# Side-chain requirements of a nanobody directed at RelE

The site considered here on the mRNA interferase RelE posed a mixed chemical problem. A strand edge offered backbone hydrogen bonds, while the adjoining helices placed hydrophobic side chains among charged ones. A binder had to cover nonpolar surface without leaving the neighbouring charges deprived of both water and partners.

RelE sequence: MKYSIEFSRRAARQIDELEATLRIRVIKKIEALSDNPRPLGVQKLVGSENDYRIRIGDYRVVYEIRDSVLVVIVIKVTHRRQVYG

Starting nanobody (VHH) sequence: DVQLVESGGGLVQPGGSLRLSCAASGFTFDDYVMGWFRQAPGKEREFIGAINLKNGTTYYAVSEKGRFTISRDNSKNTLYLQMNSLRPEDTAVYYCAAGRDGPFYGIRRGYDYWGQGTLVTVSS

Computed backbone of the complex, before any changes:
């Protein structure tokens, strides 16, 4: 069972702005969601009906799963930041 | 030489359907990601969707809301875009593009080869 992948405009921009090596890693991880939208280690977001988060290095990918139509919607791709006190 | 040739554009009434084709030559078809883009007059080129030809994974911009479907026929080295429920704002020149190295270089960039485009006009 293979899901198609949709990108919000925000997510598409965020991916396109990544450094090339990291962009390829992120895209490959997102592509794997088409075969398994709930991989080992995925986190379902509290308070959402069907939103999930995966981590890729210092980045997080937030997406929604629509099983009835076999679609994964990538909502955003954001960097984890470290703040010094 | 890599060549991409779009066809199937034309005039269609609102609510109608149209299927675009992109014939590809000059490369091993399933080593590439191929995509569809469009450009309306006075606007920036817009990503529609793409397919990783090796594994068949399809990607879409959310704004199309399921009206457009990408498919392929590897035996004919041809990519398709099925467009349904067409609206006047879908009027644009439609381009296919191809890029290699993994599923694709990026969502809206990293495509090395482009066709010359086919015009789609949606009007009564």
């Amino acid at each position: 069972m293979k899901y198609s992948i949709e990108f919000s405009r925000r997510a598409a921009r965020q991916i396109d702005e990544l450094e090339a090596t990291l962009r390829i890693r992120v895209i490959k991880k997102i592509e794997a969601l088409s075969d398994n939208p709930r991989p080992l280690g995925v986190q379902k977001l509290v308070g959402s009906e069907n939103d999930y988060r995966i981590r890729i290095g210092d980045y997080r990918v937030v997406y929604e799963i629509r099983d009835s139509v076999l679609v994964v919607i990538v909502i955003k791709v954001t960097h984890r930041r470290q703040v010094y006190g | 030489d890599v060549q991409l040739v779009e066809s199937g554009g034309g005039l269609v009434q609102p609510g109608g359907s149209l299927r675009l084709s992109c014939a590809a030559s000059g490369f091993t078809f399933d080593d590439y990601v191929m995509g569809w883009f469009r450009q309306a007059p006075g606007k920036e080129r817009e990503f529609i969707g793409a397919i990783n030809l090796k594994n068949g994974t399809t990607y879409y911009a959310v704004s199309e809301k399921g009206r457009f479907t990408i498919s392929r026929d590897n035996s004919k080295n041809t990519l398709y875009l099925q467009m349904n429920s067409l609206r006047p704002e879908d009027t644009a020149v439609y381009y296919c593009a191809a890029g290699r190295d993994g599923p694709f270089y990026g969502i809206r960039r990293g495509y090395d080869y482009w066709g010359q485009g086919t015009l789609v006009t949606v009007s009564s």

All structures and changes in binding were predicted by computation, and none was checked experimentally. Numbering is sequential along each chain and follows no antibody scheme.

In the starting model, nanobody T58, Y60 and V62 paired with the backbone of RelE I5 and F7. In CDR2, N52, N55 and Y59 hydrogen-bonded to RelE E31, while CDR3 reached RelE D16 and I27. Each candidate was built from, and compared with, the reference: the best design so far, initially the starting nanobody.

## G106→L and R108→A

In CDR3, G106 only grazed RelE D16, and R108 had no steady partner. With leucine and alanine in their places, predicted affinity was lower, and the reference stood. L106 lay against RelE F7 and A12, and nanobody R109 gained a salt bridge to RelE D16. These added contacts did not explain the loss; R108 may have mattered indirectly.

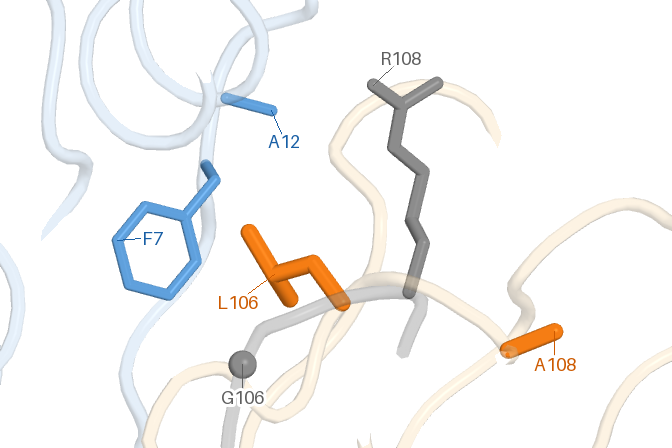
G106→L and R108→A near RelE F7 and A12, with the old binder overlaid on the new pose (old side chains gray, new ones orange, target residues blue). Throughout, dashed lines are the polar contacts of just the one model drawn; the text follows the consensus of the predictions, so the two can differ.

## P103→F and I107→D

Nanobody P103 rested on RelE I27, while I107 touched RelE D16 and bonded to it through the backbone. Substituting both brought a large predicted loss, and the pair was discarded. No reliable pose emerged, although an aspartate beside the target's D16 could plausibly have been repelled.

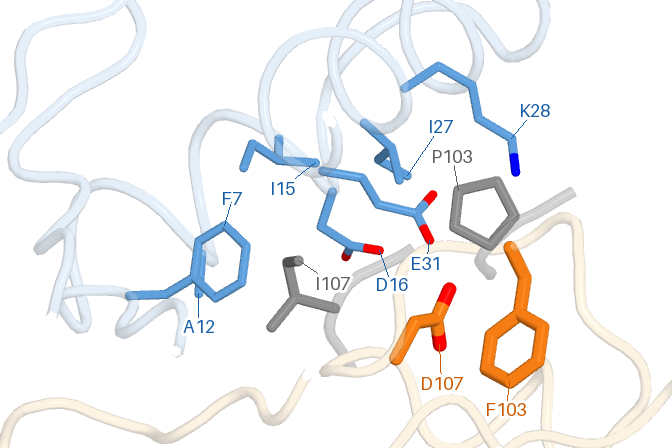
I107→D and P103→F with RelE residues including D16 and I27.

## D30→S, I107→S and R109→H

D30 in CDR1 had no lasting contact, I107 adjoined RelE D16, and R109 lay near the like charge of RelE R23. Predicted affinity decreased, so none of these substitutions was kept. S107 hydrogen-bonded to RelE D16, H109 brushed it, and S30 remained unengaged. The contacts offered no clear cause, but any relief of repulsion was apparently outweighed.

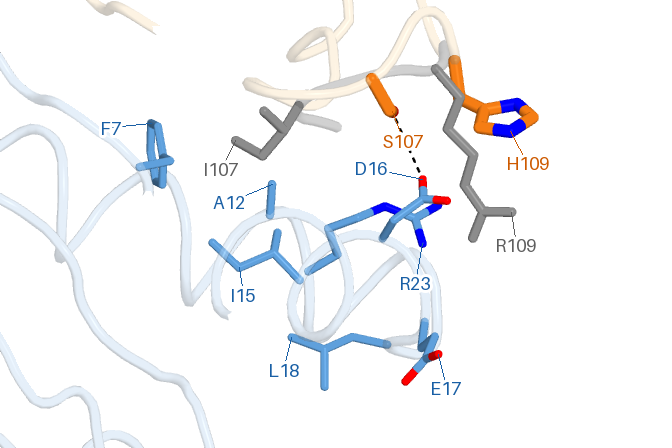
I107→S and R109→H with RelE residues including D16 and R23.

## P103→T, Y105→F and I107→S

Nanobody P103 contacted RelE I27, Y105 scarcely reached that residue, and I107 lay against RelE D16. This candidate had higher predicted affinity and became the reference. T103 met RelE I24, F105 settled against RelE F7 and I27, and S107 hydrogen-bonded to RelE D16. Losing the hydroxyl may have let ring 105 enter nonpolar surroundings more easily, although its contribution was not isolated.

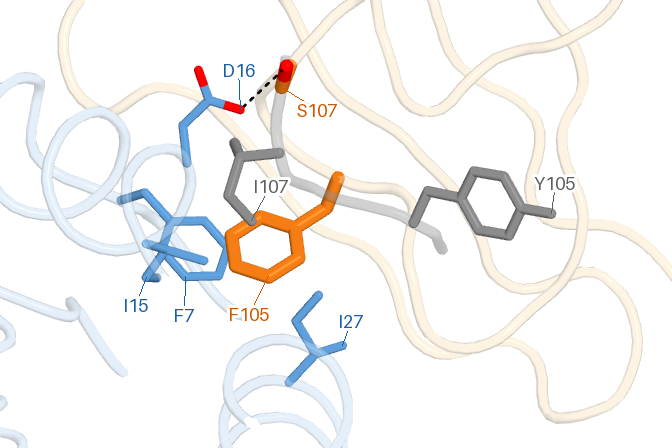
Y105→F and I107→S with RelE F7, I15, D16 and I27, the old binder overlaid on the new pose.

## G56→Q and T103→M

G56 in CDR2 made marginal contact with RelE K2, and T103 sat on RelE I24. The substitutions were predicted to weaken binding and were dropped. Q56 engaged RelE K2 no better, M103 only skimmed RelE I27, and nanobody T57 lost its hydrogen bond to RelE S34. The long, flexible methionine may have fitted the helix less well than threonine.

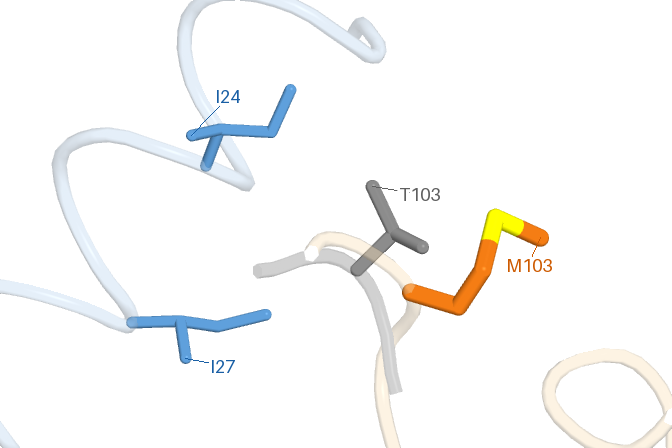
T103→M beside RelE I24 and I27.

## N55→G, T103→P, G106→F and R108→P

Nanobody N55 hydrogen-bonded to RelE K2 and E31, and T103 touched RelE I24; G106 and R108 had no steady partners. Predicted affinity was far lower, leaving the reference unchanged. P103 contacted RelE R23 and I24, and F106 covered RelE A12, I15 and I27. However, both N55 bonds disappeared, as did the bond from S107 to RelE D16. The added nonpolar contact probably could not offset these losses or the constraint of two prolines.

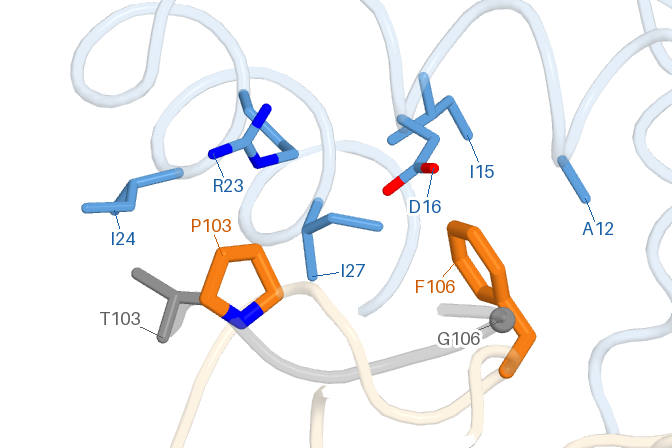
G106→F and T103→P with RelE A12, I15, D16, R23, I24 and I27.

## G56→L, T57→N, G102→N and R109→S

Nanobody G56 lightly touched RelE K2, as G102 did RelE I24 and I27. T57 hydrogen-bonded to RelE K2 and S34, and R109 formed a salt bridge with RelE D16. Replacing all four was expected to reduce affinity greatly, and the candidate was set aside. Its placement was too uncertain to interpret, but lost polar links and reduced loop flexibility were both possible causes.

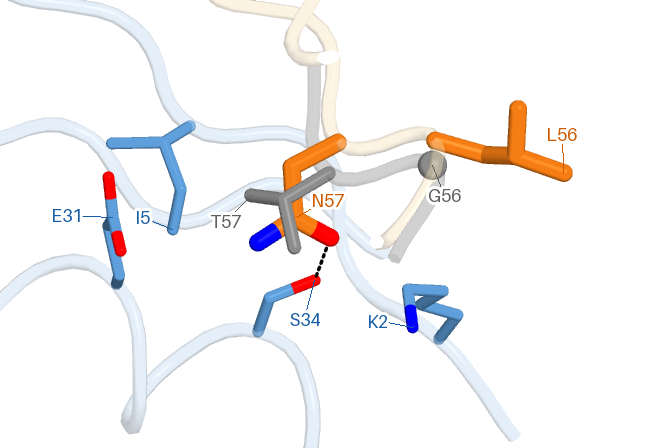
T57→N and G56→L with RelE K2, I5, E31 and S34.

## N52→Y, N55→Y and R109→H

Both CDR2 asparagines hydrogen-bonded to RelE E31, while R109 paired with RelE D16. A large predicted loss followed, and the reference was retained. The complex could not be modelled with confidence. Two bulky rings may have crowded a space where small amides had served the glutamate, and histidine, usually uncharged, is a poor replacement in a salt bridge.

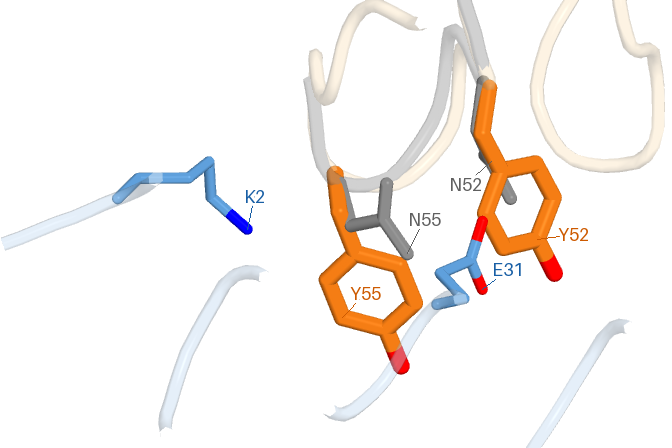
N55→Y and N52→Y near RelE K2 and E31, the candidate overlaid on the earlier pose.

## G56→D, T57→I, F104→R and G106→L

Nanobody T57 bonded to RelE K2 and S34 and lay against RelE E31. G56 and F104 grazed RelE K2 and I27, respectively, and G106 was unengaged. Predicted affinity increased, and all four substitutions entered the reference.

L106 covered RelE F7, A12 and I15, I57 lay along RelE E31 and S34, and D56 had no steady contact. R104 leaned on RelE R23 despite their like charges, perhaps helped by a new salt bridge from nanobody D101 to that target arginine. N52 lost its bond to RelE E31. Nonpolar burial by leucine plausibly contributed, but its earlier loss alongside R108→A suggested a dependence on context.

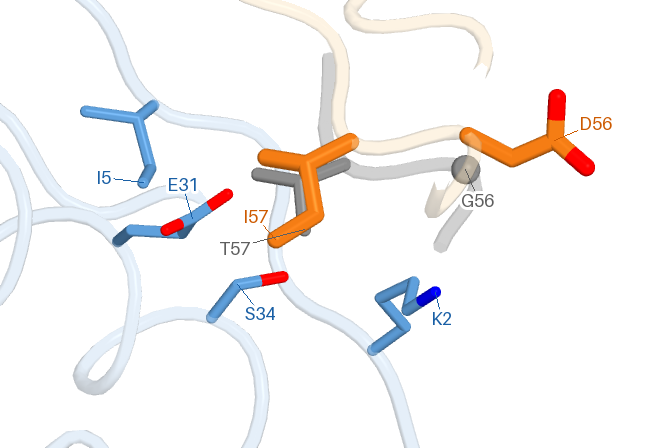
T57→I and G56→D with RelE K2, I5, E31 and S34.

## V33→L and G99→A

Neither V33 in CDR1 nor G99 in CDR3 touched RelE consistently. Enlarging both was predicted to strengthen binding, and this candidate became the reference. The new residues also lacked steady target contacts, so the interface did not explain the gain. Better internal packing or a less mobile CDR3 might have been responsible.

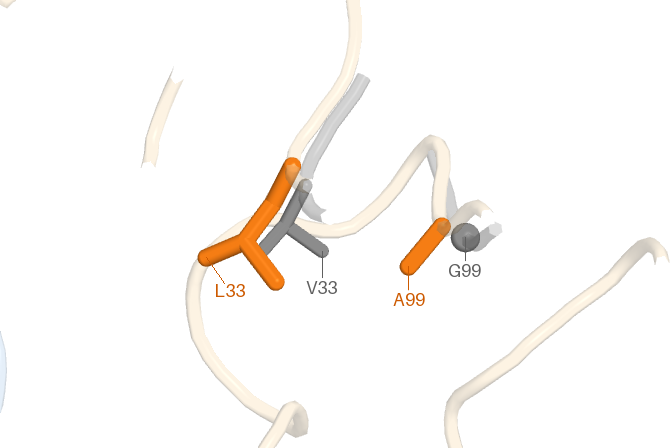
V33→L and G99→A, with no RelE residue close enough to be drawn.

## Y59→F and R104→Y

Nanobody Y59 rested on RelE I5 and F7, while R104 touched RelE R23 and now formed a salt bridge with RelE D16. Predicted affinity was essentially unchanged, so the reference stayed. F59 kept the ring's contacts and added RelE E31, although nanobody N55 lost its bond there. Y104 hydrogen-bonded to RelE D16 and still met RelE R23, suggesting that a neutral donor could stand in for arginine.

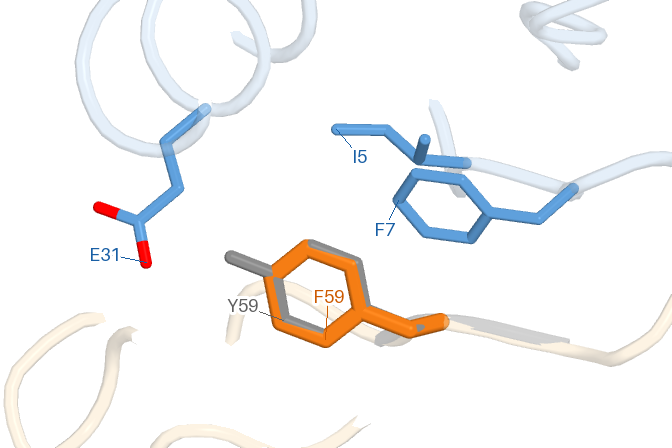
Y59→F with RelE I5, F7 and E31.

## R104→F and L106→G

These reversions removed the arginine paired with RelE D16 and the leucine covering RelE F7, A12 and I15. Predicted affinity decreased sharply, and neither was adopted. F104 took over RelE F7 and I27, while F105 left them for RelE D16 and R23; G106 made a backbone bond to RelE D16. The original pair may therefore have helped to organize the loop as well as supplying contacts.

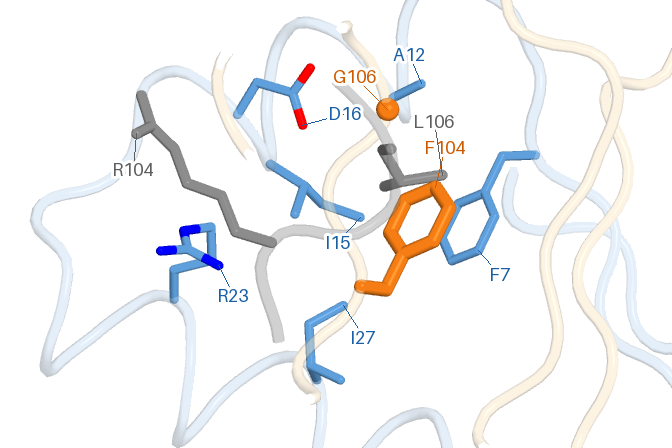
R104→F and L106→G with RelE F7, A12, I15, D16, R23 and I27.

## N55→Y, I57→R, Y59→K and T103→W

Nanobody N55 and I57 engaged RelE E31, and Y59 covered RelE I5 and F7. T103 touched RelE I24 and I27 and made a backbone bond to RelE R23. The candidate had much lower predicted affinity and was abandoned. Without a dependable pose, the cause remained open, though charge beside the nonpolar strand residues and bulk against the helix were both plausible.

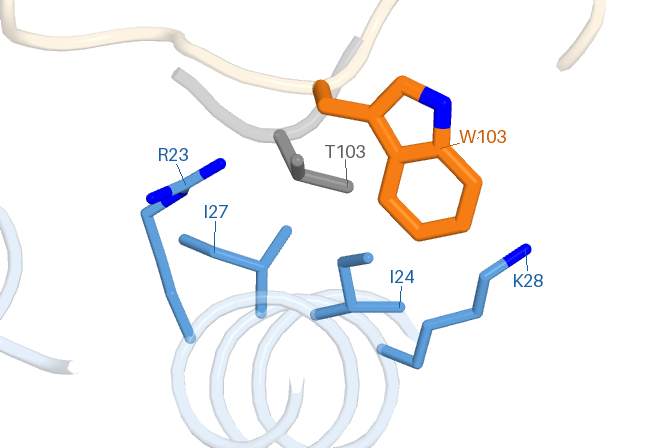
T103→W near RelE R23, I24, I27 and K28, the candidate overlaid on the earlier pose.

## Y59→S and F105→Y

Both nanobody rings touched RelE F7, with Y59 also reaching RelE I5 and F105 reaching RelE I27. The predicted loss was large, and the reference held. S59 retained only RelE F7, whereas Y105 kept its contacts and added a hydrogen bond to RelE E31. Nanobody N55 lost that glutamate, and D101 and T103 lost their bonds to RelE R23. Removing one ring probably cost burial, while the hydroxyl on the other may have disturbed existing polar pairings.

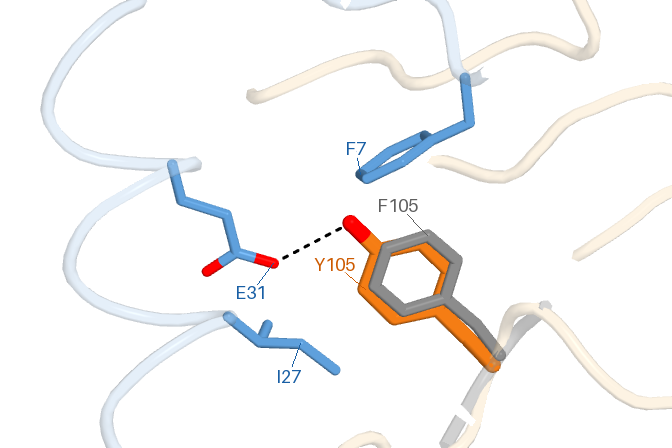
F105→Y with RelE F7, I27 and E31.

## R104→F, L106→F and R109→S

Nanobody R104 paired with RelE D16, which R109 now only brushed, and L106 covered RelE F7, A12 and I15. These substitutions were expected to reduce affinity substantially and were not retained. F106 preserved the leucine's contacts, but both new rings lay against RelE D16. S109 was unengaged, and the bridge from D101 to RelE R23 vanished. Covering a carboxylate with rings unable to hydrogen-bond to it was a likely penalty.

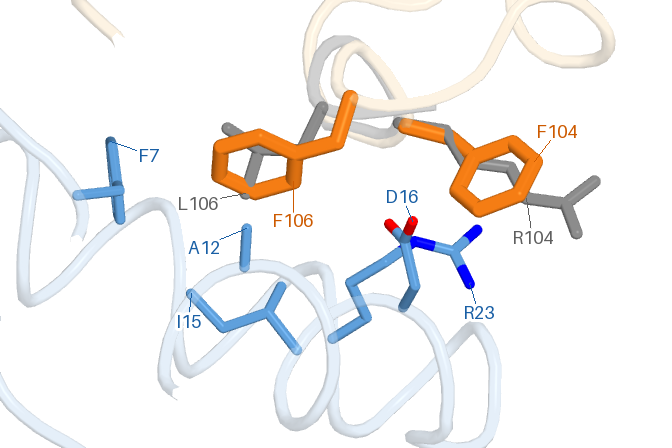
L106→F and R104→F with RelE F7, A12, I15, D16 and R23.

## T103→P and L106→G

Nanobody T103 engaged RelE R23, I24 and I27, while L106 occupied the patch around RelE A12. Reverting both was predicted to weaken binding severely. P103 kept only RelE I27, and G106 scarcely reached RelE D16. Nanobody D101 lost its salt bridge, and F105 left RelE I27. Removal of the leucine and the backbone restriction of proline probably unsettled CDR3 together.

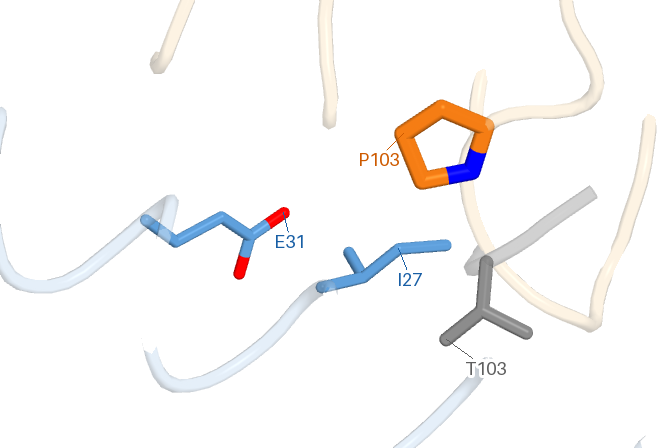
T103→P near RelE I27 and E31, the old binder overlaid on the new pose.

## The resulting design and the preferences of RelE

The best design was the reference established by V33→L and G99→A, which also carried G56→D, T57→I, P103→T, F104→R, Y105→F, G106→L and I107→S. Its predicted affinity was far higher than that of the starting nanobody, and its interface was modelled with confidence.

Final sequence: DVQLVESGGGLVQPGGSLRLSCAASGFTFDDYLMGWFRQAPGKEREFIGAINLKNDITYYAVSEKGRFTISRDNSKNTLYLQMNSLRPEDTAVYYCAAARDGTRFLSRRGYDYWGQGTLVTVSS

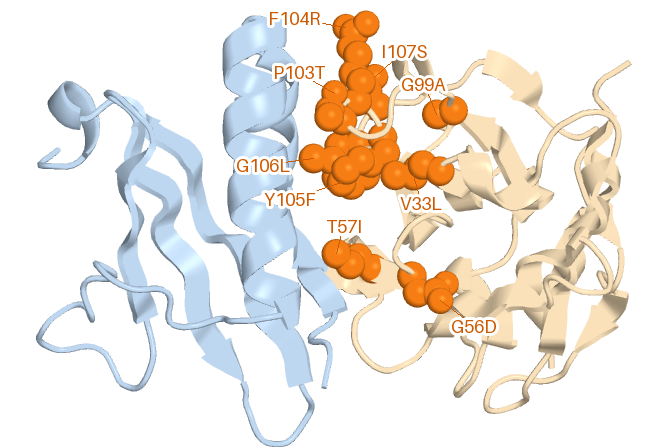
The final complex, with RelE pale blue, the nanobody pale orange and side chains that differ from the start as orange spheres.

The predictions favored a binder that kept T58, Y60 and V62 paired with the RelE strand and surrounded RelE F7 with hydrophobic side chains. These were tyrosine or phenylalanine at nanobody position 59, phenylalanine at 105 and leucine at 106. Compact, branched residues at 57 and 103 lay along the helix.

The favored designs also gave the target's charges partners: N55 for RelE E31, D101 for RelE R23, and a hydrogen-bond donor at 104, arginine or tyrosine, for RelE D16. Behind the interface, nanobody L33 and A99 were favored as a pair.

The predictions disfavored candidates with bulky residues at 103, serine or lysine at 59, phenylalanine or a return to glycine at 106, aspartate at 107, or replacements of N55, R108 or R109. Because every candidate combined substitutions, these preferences remained inferences. Overall, added nonpolar contact was predicted to help most when the neighbouring charges of RelE kept their partners.